Interviewer: The binder covers a mostly helical surface of a PE domain-containing protein from Mycobacteriaceae, where greasy side chains lie among charged ones.

Target: MTDNNRLSIRPDEVTEVTRQLDELANRMQRVVQTETSNLAAIASGRDEVSQRVAHTLNEVLGSFTKASDQGSNEMHEVSATLRSHAGRIAEADLAD

Starting binder, 80 residues: SKEFIKDAKKLEKRIKEVEDVLEFLYELEKKNPGDKKIKKAIKHYERILKILKRMLKLVEFQIIISKGLEEAKKALNGNN

Predicted complex (target, then binder):
């Protein structure tokens, strides 16, 4: 597999990875929100384990939500850079 | 990406704790077949385990993507 070595990144591939990142972030939020309410409503019996899990889930969800927004912005930044570099390379070839 | 590595480690620890609870509950179910309270507890912790594993997978993907993104930005600024 040769692609990740790999400065030959096509704009369509970067756009698709960005879309997949956003979809993963949205799916994570939906899953945790739906299932975390079940955890909070039923946490008894082994309360210490359920409490630690609920605390960890809330922390990770917050971190993931914030960082998914940042990751999407960084992917857009990379995509813009790649498009700029591709344009400059094409202009250099023509000027030759 | 250090924040996500810490999150992954916390999730792995919680997964192990839930797996230990489930192992105990499965043995208790064998000794008390048909007990509805034991079945309900098993379903509760199995659902929690699914959530934890899904979150861990997504955090691991985020670590990989963040690292790859940094490497791509570095390569583009350096030598193209």

How do they meet?

Designer: The binder's first helix lies against target Val49 to Ala67, while its second also reaches Leu21 and Leu82. Structures and outcomes here are all computed, with no affinity measured. Each variant mutates the template, meaning the best binder so far.

Interviewer: Does aspartate 7 to proline, with arginine 47 to lysine, lose or gain affinity?

Designer: Neither, by prediction. In the first helix, Pro7 rests on target Val60 as aspartate does. In the second, either basic residue only grazes target Asn38.

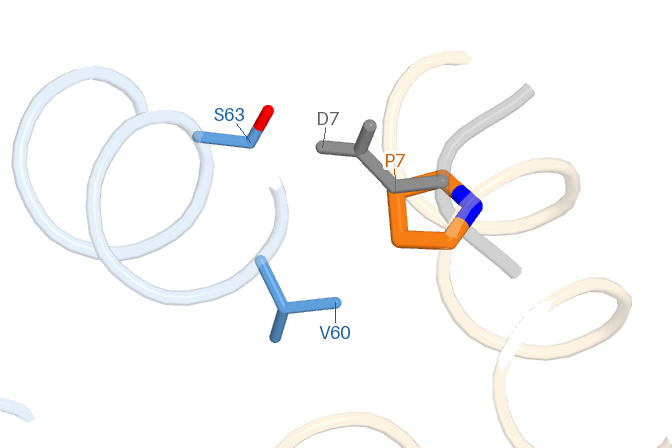
Aspartate 7 to proline beside target Val60 and Ser63, with the old side chain gray, the new orange and target residues blue. In every panel, a dashed line is a polar contact in that particular model; the text goes by what most predictions agree on, which may be fewer bonds.

Interviewer: Explain how tyrosine 45 to phenylalanine, arginine 54 to histidine and glutamine 62 to proline affect binding.

Designer: Predicted affinity falls, and no reliable binding arrangement emerges. Phe45 lacks the hydroxyl that bonds to target Ser50, and proline may disrupt the second helix. Arg54 has no stable partner to lose. The blame can't be assigned.

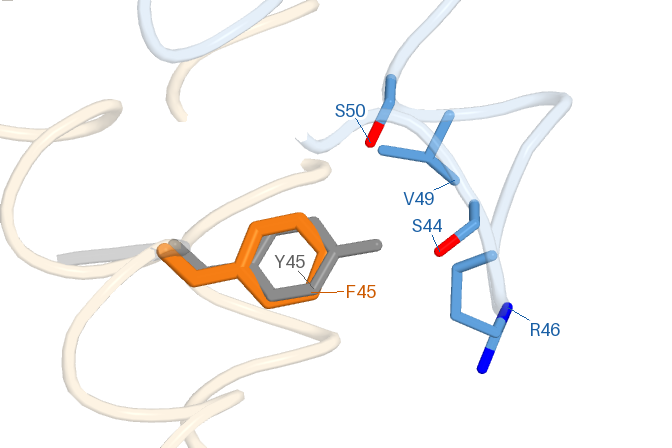
Tyrosine 45 to phenylalanine, overlaid on the template's pose, near target Val49 and Ser50.

Interviewer: How would you classify isoleucine 51 to tyrosine with methionine 55 to isoleucine?

Designer: Neutral, as modelled. Tyr51 adds hydrogen bonding to target Glu35 and packing on Ile42, while binder residue 55 trades target Val60 and Leu61 for Glu35 and Leu57. The effects may cancel.

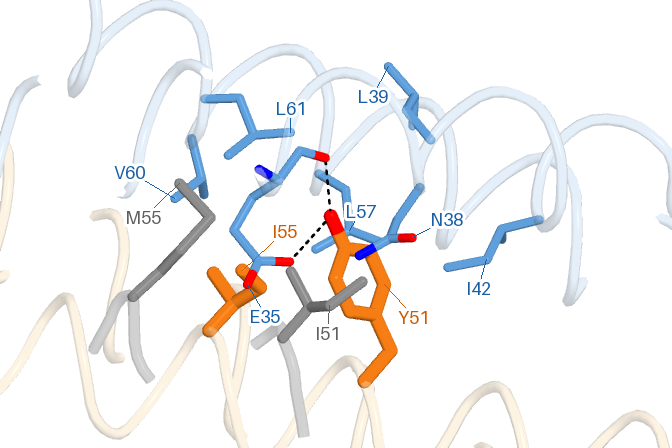
Isoleucine 51 to tyrosine and methionine 55 to isoleucine, among target Glu35, Ile42, Leu57, Val60 and Leu61.

Interviewer: Is arginine 54 to threonine an upgrade or a downgrade?

Designer: A predicted sideways move. Arginine holds no lasting contact here, and threonine merely brushes target Glu35.

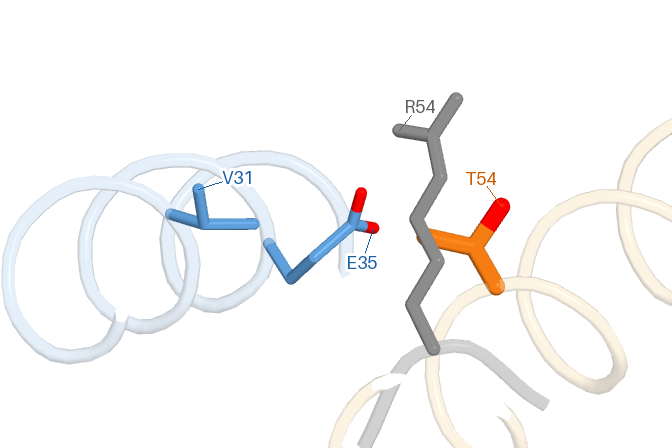
Arginine 54 to threonine near target Val31 and Glu35.

Interviewer: Do phenylalanine 4 to glutamine, aspartate 7 to isoleucine and arginine 14 to methionine lose or gain affinity?

Designer: Neither, computationally. Met14 removes a positive charge beside target Arg52 but forfeits a hydrogen bond to Thr56. Gln4 gives up target Phe64, and Ile7 adds packing on target Ser63.

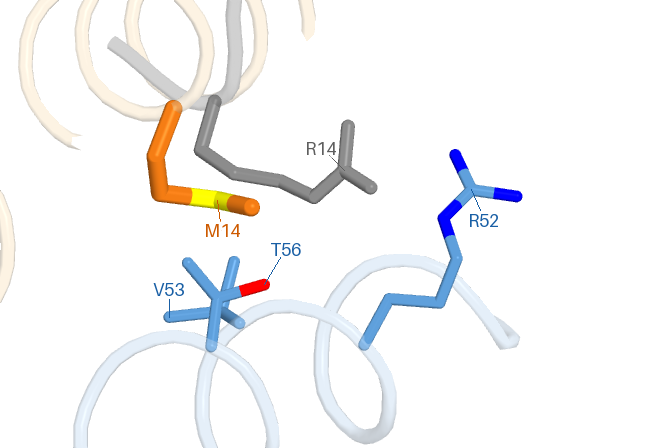
Arginine 14 to methionine beside target Arg52, Val53 and Thr56.

Interviewer: What happens with valine 18 to leucine and glutamine 62 to tryptophan?

Designer: Predicted affinity is conserved. Both fill space at previously faint contacts: Leu18 meets target Val53, and Trp62 spreads over target Leu24, Met28, Ala67 and Gly71. Binder Ile51 loses target Leu57, though, and the extra bulk brings no net benefit.

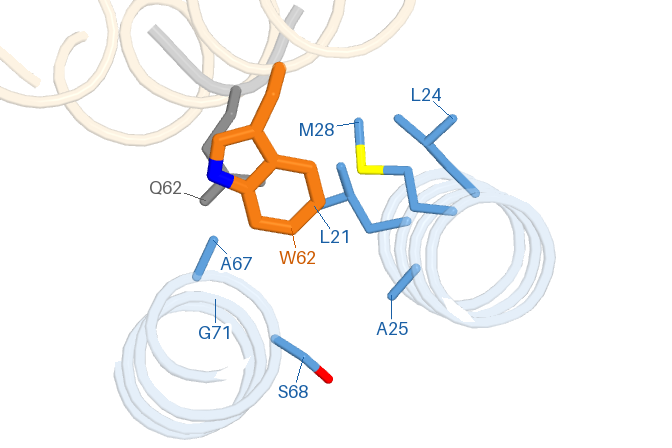
Glutamine 62 to tryptophan among target Leu24, Met28, Ala67 and Gly71.

Interviewer: Where do you class isoleucine 48 to methionine?

Designer: Affinity-enhancing, by prediction, so it becomes the template. In the second helix, isoleucine packs against target Val53, whereas methionine also reaches Ile42 and Ser50. Its longer, flexible chain probably fits that patch better.

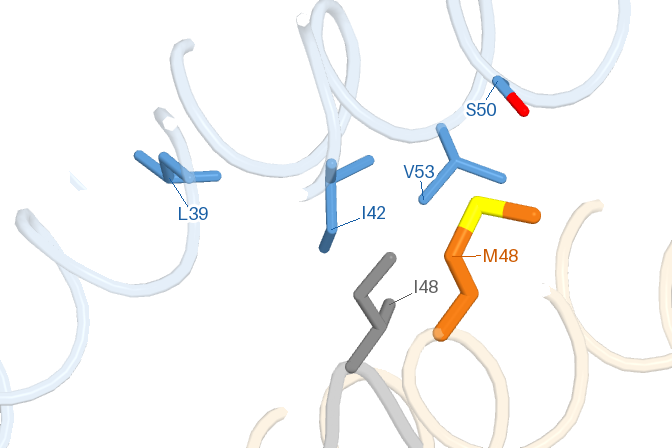
Isoleucine 48 to methionine among target Ile42, Ser50 and Val53.

Interviewer: Upgrade or downgrade for isoleucine 51 to valine with leucine 76 to isoleucine?

Designer: A large predicted upgrade, and both are carried forward. Val51 keeps target Ile42 and Leu57, exchanging Asn38 for Glu35. Near the binder's end, Ile76 keeps target Thr81 and Leu82, exchanging His85 for Val78. Binder Arg47 also settles against target Asn38 and Ala41. The helix may sit better, but neither mutation is isolated.

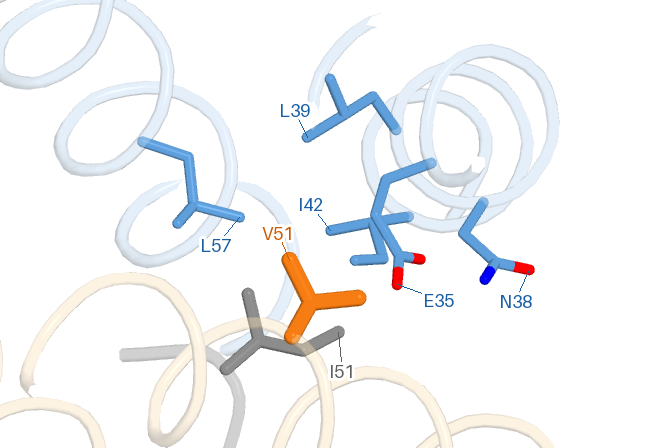
Isoleucine 51 to valine near target Glu35, Asn38, Ile42 and Leu57.

Interviewer: Is affinity lost or gained with valine 18 to leucine and isoleucine 65 to leucine?

Designer: Much is lost in the prediction. Leu18 gains packing on target Val53, but Leu65 retains Leu24 while releasing target Gln20 and Leu21. Binder His44 and Arg47 lose contacts too, suggesting a wider shift.

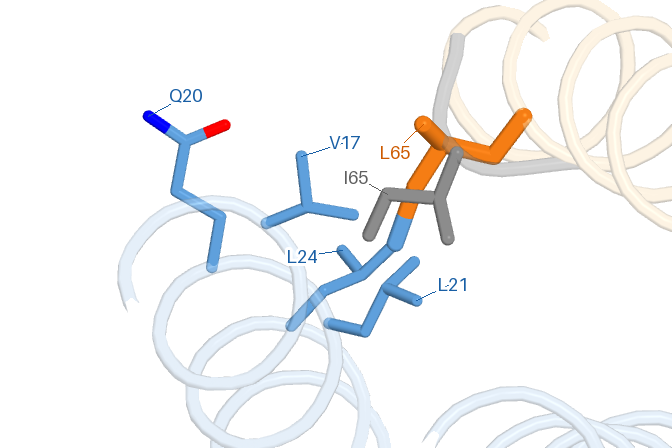
Isoleucine 65 to leucine near target Gln20, Leu21 and Leu24.

Interviewer: Explain the effect of leucine 28 to glutamine, glutamine 62 to glycine and alanine 75 to isoleucine.

Designer: Computed affinity holds. Binder residue 28 stays off the interface. Gly62 sheds most packing against target Leu24 and Phe64, and Ile75 only skims the target's Ser8 loop, where alanine nestles. Those contacts appear dispensable here.

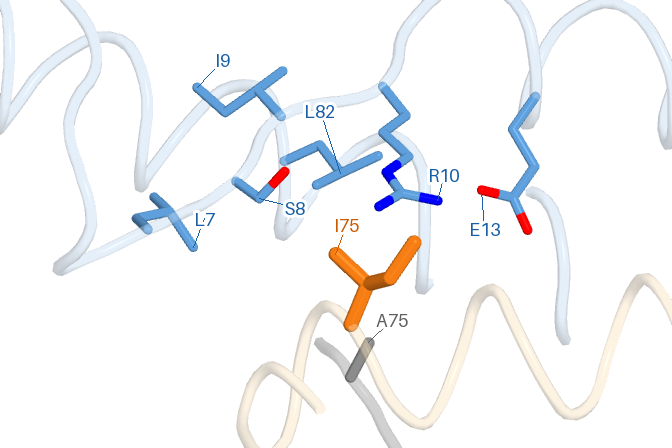
Alanine 75 to isoleucine near target Ser8, Ile9, Arg10 and Glu13.

Interviewer: How do you classify leucine 11 to methionine, tyrosine 45 to phenylalanine and alanine 75 to aspartate?

Designer: Strongly affinity-reducing in the model, with no trustworthy placement on the target. In the template, Leu11 packs against target Thr56 and Val60, and Tyr45 bonds to target Asp47. Both variants with Phe45 lose their footing, implicating the hydroxyl, but Asp75 might also repel target Glu13.

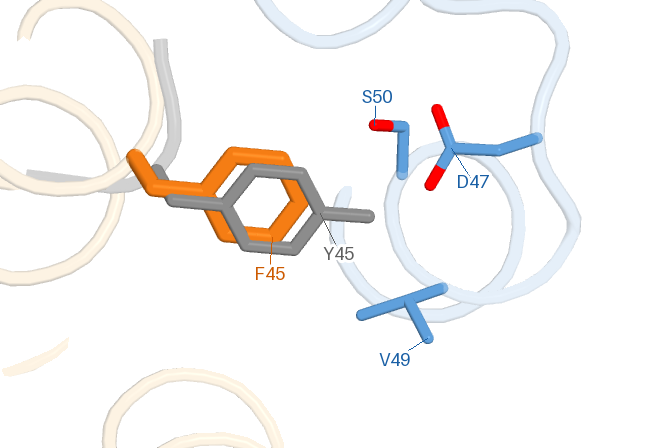
Tyrosine 45 to phenylalanine, overlaid on the template's pose, near target Asp47, Val49 and Ser50.

Interviewer: Are phenylalanine 4 to glutamine, methionine 55 to leucine and alanine 75 to lysine an upgrade or a downgrade?

Designer: A predicted upgrade, and all enter the template. Lys75 keeps the loop contacts and adds a salt bridge to target Glu13. Leu55 keeps target Val60 and Leu61, swapping Leu57 for Met28, while Gln4 loosens contact with target Ala67. Charge pairing and hydrophobic fit could each contribute.

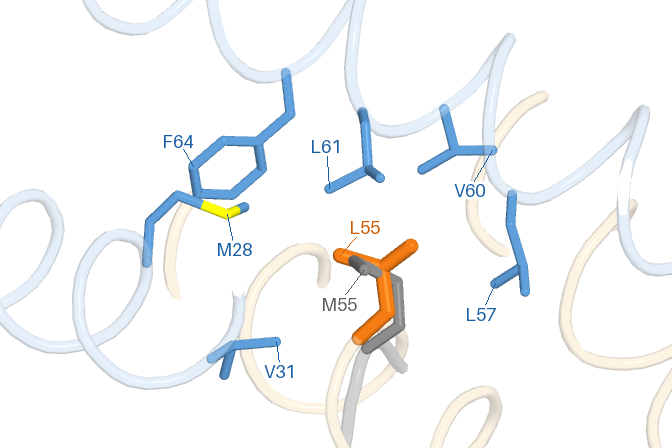
Methionine 55 to leucine among target Met28, Leu57, Val60 and Leu61.

Interviewer: Does aspartate 7 to valine lose or gain affinity?

Designer: It is predicted to lose. Valine still touches target Val60 but cannot make aspartate's hydrogen bond to target Ser63. That may be the cost, since the starting template lacks this bond and tolerates proline or isoleucine alongside other mutations.

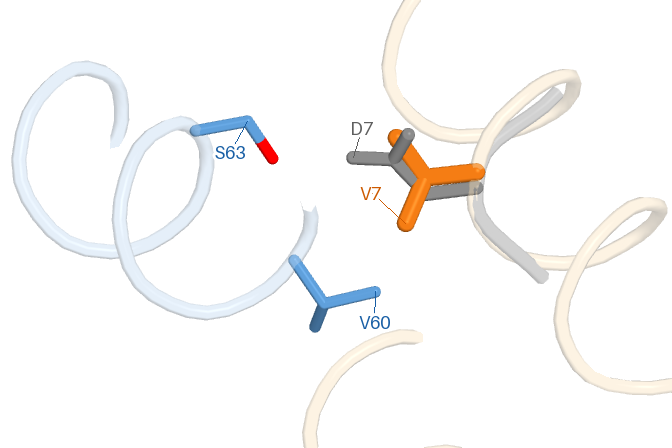
Aspartate 7 to valine beside target Val60 and Ser63.

Interviewer: What do arginine 14 to glutamate and arginine 54 to leucine do?

Designer: They gain predicted affinity and join the template. Glu14 removes the like-charge encounter with target Arg52 while, unlike methionine, preserving the Thr56 hydrogen bond. Leu54 keeps packing on target Val31 and Glu35 but surrenders the Glu35 salt bridge and Thr34 hydrogen bond that arginine makes in this template. Relieved repulsion is plausible, though not isolated. Binder Asp7 loses its bond to target Ser63, so that bond isn't essential.

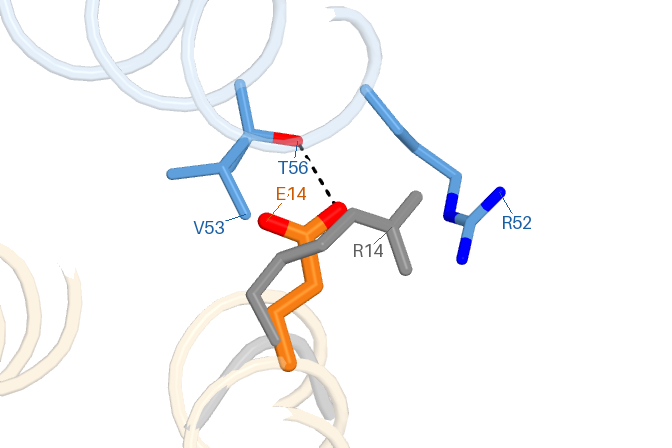
Arginine 14 to glutamate beside target Arg52, Val53 and Thr56.

Interviewer: Classify arginine 47 to lysine with leucine 69 to phenylalanine.

Designer: Sharply affinity-reducing, as computed. Lys47 loses target Ala41. Phe69 trades target Gly71 for Val17, and binder Lys73 leaves target Glu74. The ring may fit poorly; Lys47 is tolerated earlier, but in a template where that position scarcely engages.

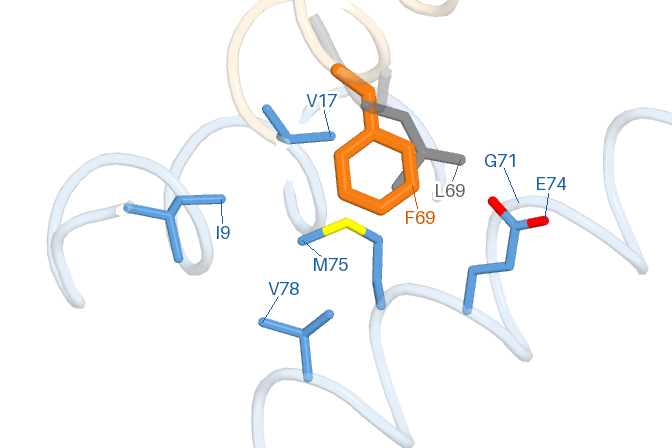
Leucine 69 to phenylalanine among target Val17, Gly71, Glu74 and Met75.

Interviewer: Is leucine 55 to isoleucine an upgrade or a downgrade?

Designer: Neither, by prediction. Isoleucine keeps target Met28 and Leu57 while dropping Val60 and Leu61, so this hydrophobic patch seems forgiving about branching.

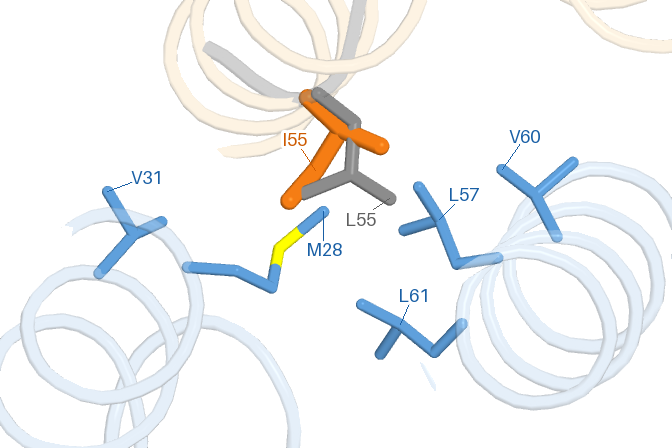
Leucine 55 to isoleucine among target Met28, Leu57, Val60 and Leu61.

Interviewer: Do isoleucine 65 to leucine and isoleucine 76 to phenylalanine lose or gain affinity?

Designer: Modelled affinity is about level. Phe76 covers the same target Ile9, Val78, Thr81 and Leu82 as isoleucine. Leu65 now retains target Gln20, Leu21 and Leu24, so its earlier loss alongside Leu18 seems to depend on context.

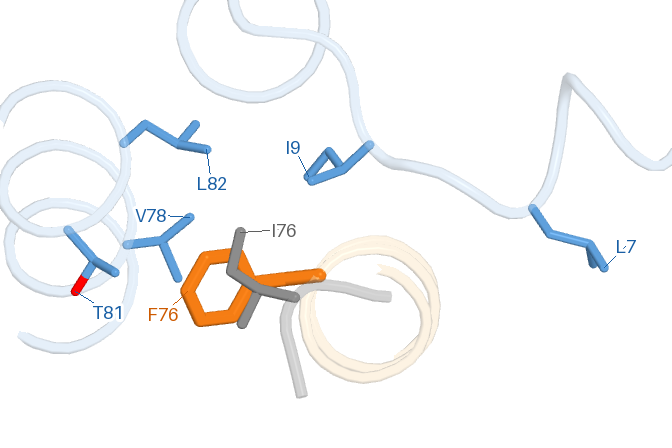
Isoleucine 76 to phenylalanine among target Ile9, Val78, Thr81 and Leu82.

Interviewer: Explain how glutamate 3 to tyrosine with leucine 69 to arginine fares.

Designer: Predicted affinity drops steeply. Tyr3 abandons glutamate's hydrogen bond to target Ser63. Arg69 puts a charge against target Gly71 and Met75 and loses Glu74 instead of pairing with it. Both replacements of Leu69 accompany large losses, suggesting a preference for leucine, though neither comes alone.

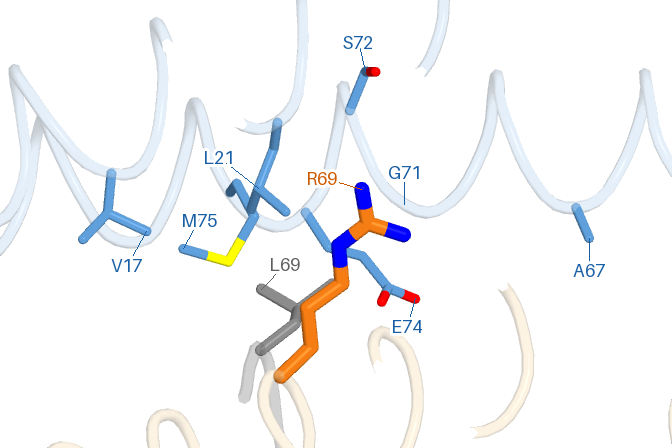
Leucine 69 to arginine near target Gly71, Glu74 and Met75.

Interviewer: Which design comes out best?

Designer: The template completed by Glu14 and Leu54, which also carries Gln4, Met48, Val51, Leu55, Lys75 and Ile76. It is predicted to bind far better than the start, with a confidently modelled interface.

Its sequence: SKEQIKDAKKLEKEIKEVEDVLEFLYELEKKNPGDKKIKKAIKHYERMLKVLKLLLKLVEFQIIISKGLEEAKKKINGNN

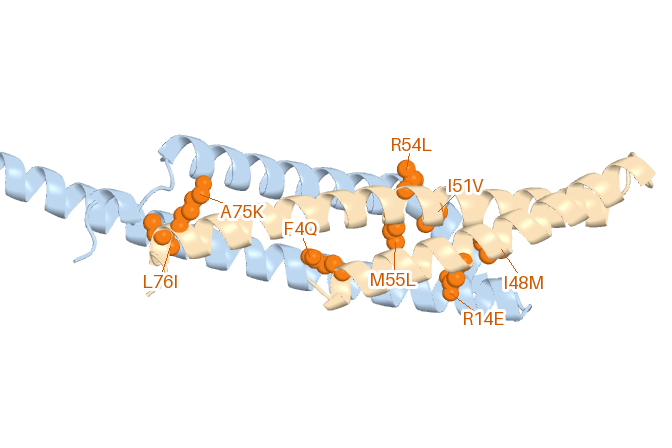
The final complex, target pale blue and binder pale orange, with side chains that differ from the start as orange spheres.

Interviewer: What does this target want from a binder?

Designer: The predictions favor a hydrophobic stripe along the second helix. Met48, the clearest single improvement, reaches target Ile42 and Val53, with compact Val51 nearby. Aliphatic residues at binder positions 54, 55, 58 and 65 cover the stretch from target Leu21 to Val31, Leu69 meets target Met75, and a hydrophobic residue at 76 meets target Val78 and Leu82.

Around that stripe, they favor complementary polar groups: binder Glu14 and Glu17 near target Arg52, Lys75 facing target Glu13, Tyr45 bonding to target Asp47, and acidic residues at 3 and 7 near target Ser63.

They argue against valine at binder position 7 and, less certainly because the mutations come in groups, against losing Tyr45's hydroxyl, placing arginine beside target Arg52, or putting a ring or charge at binder position 69.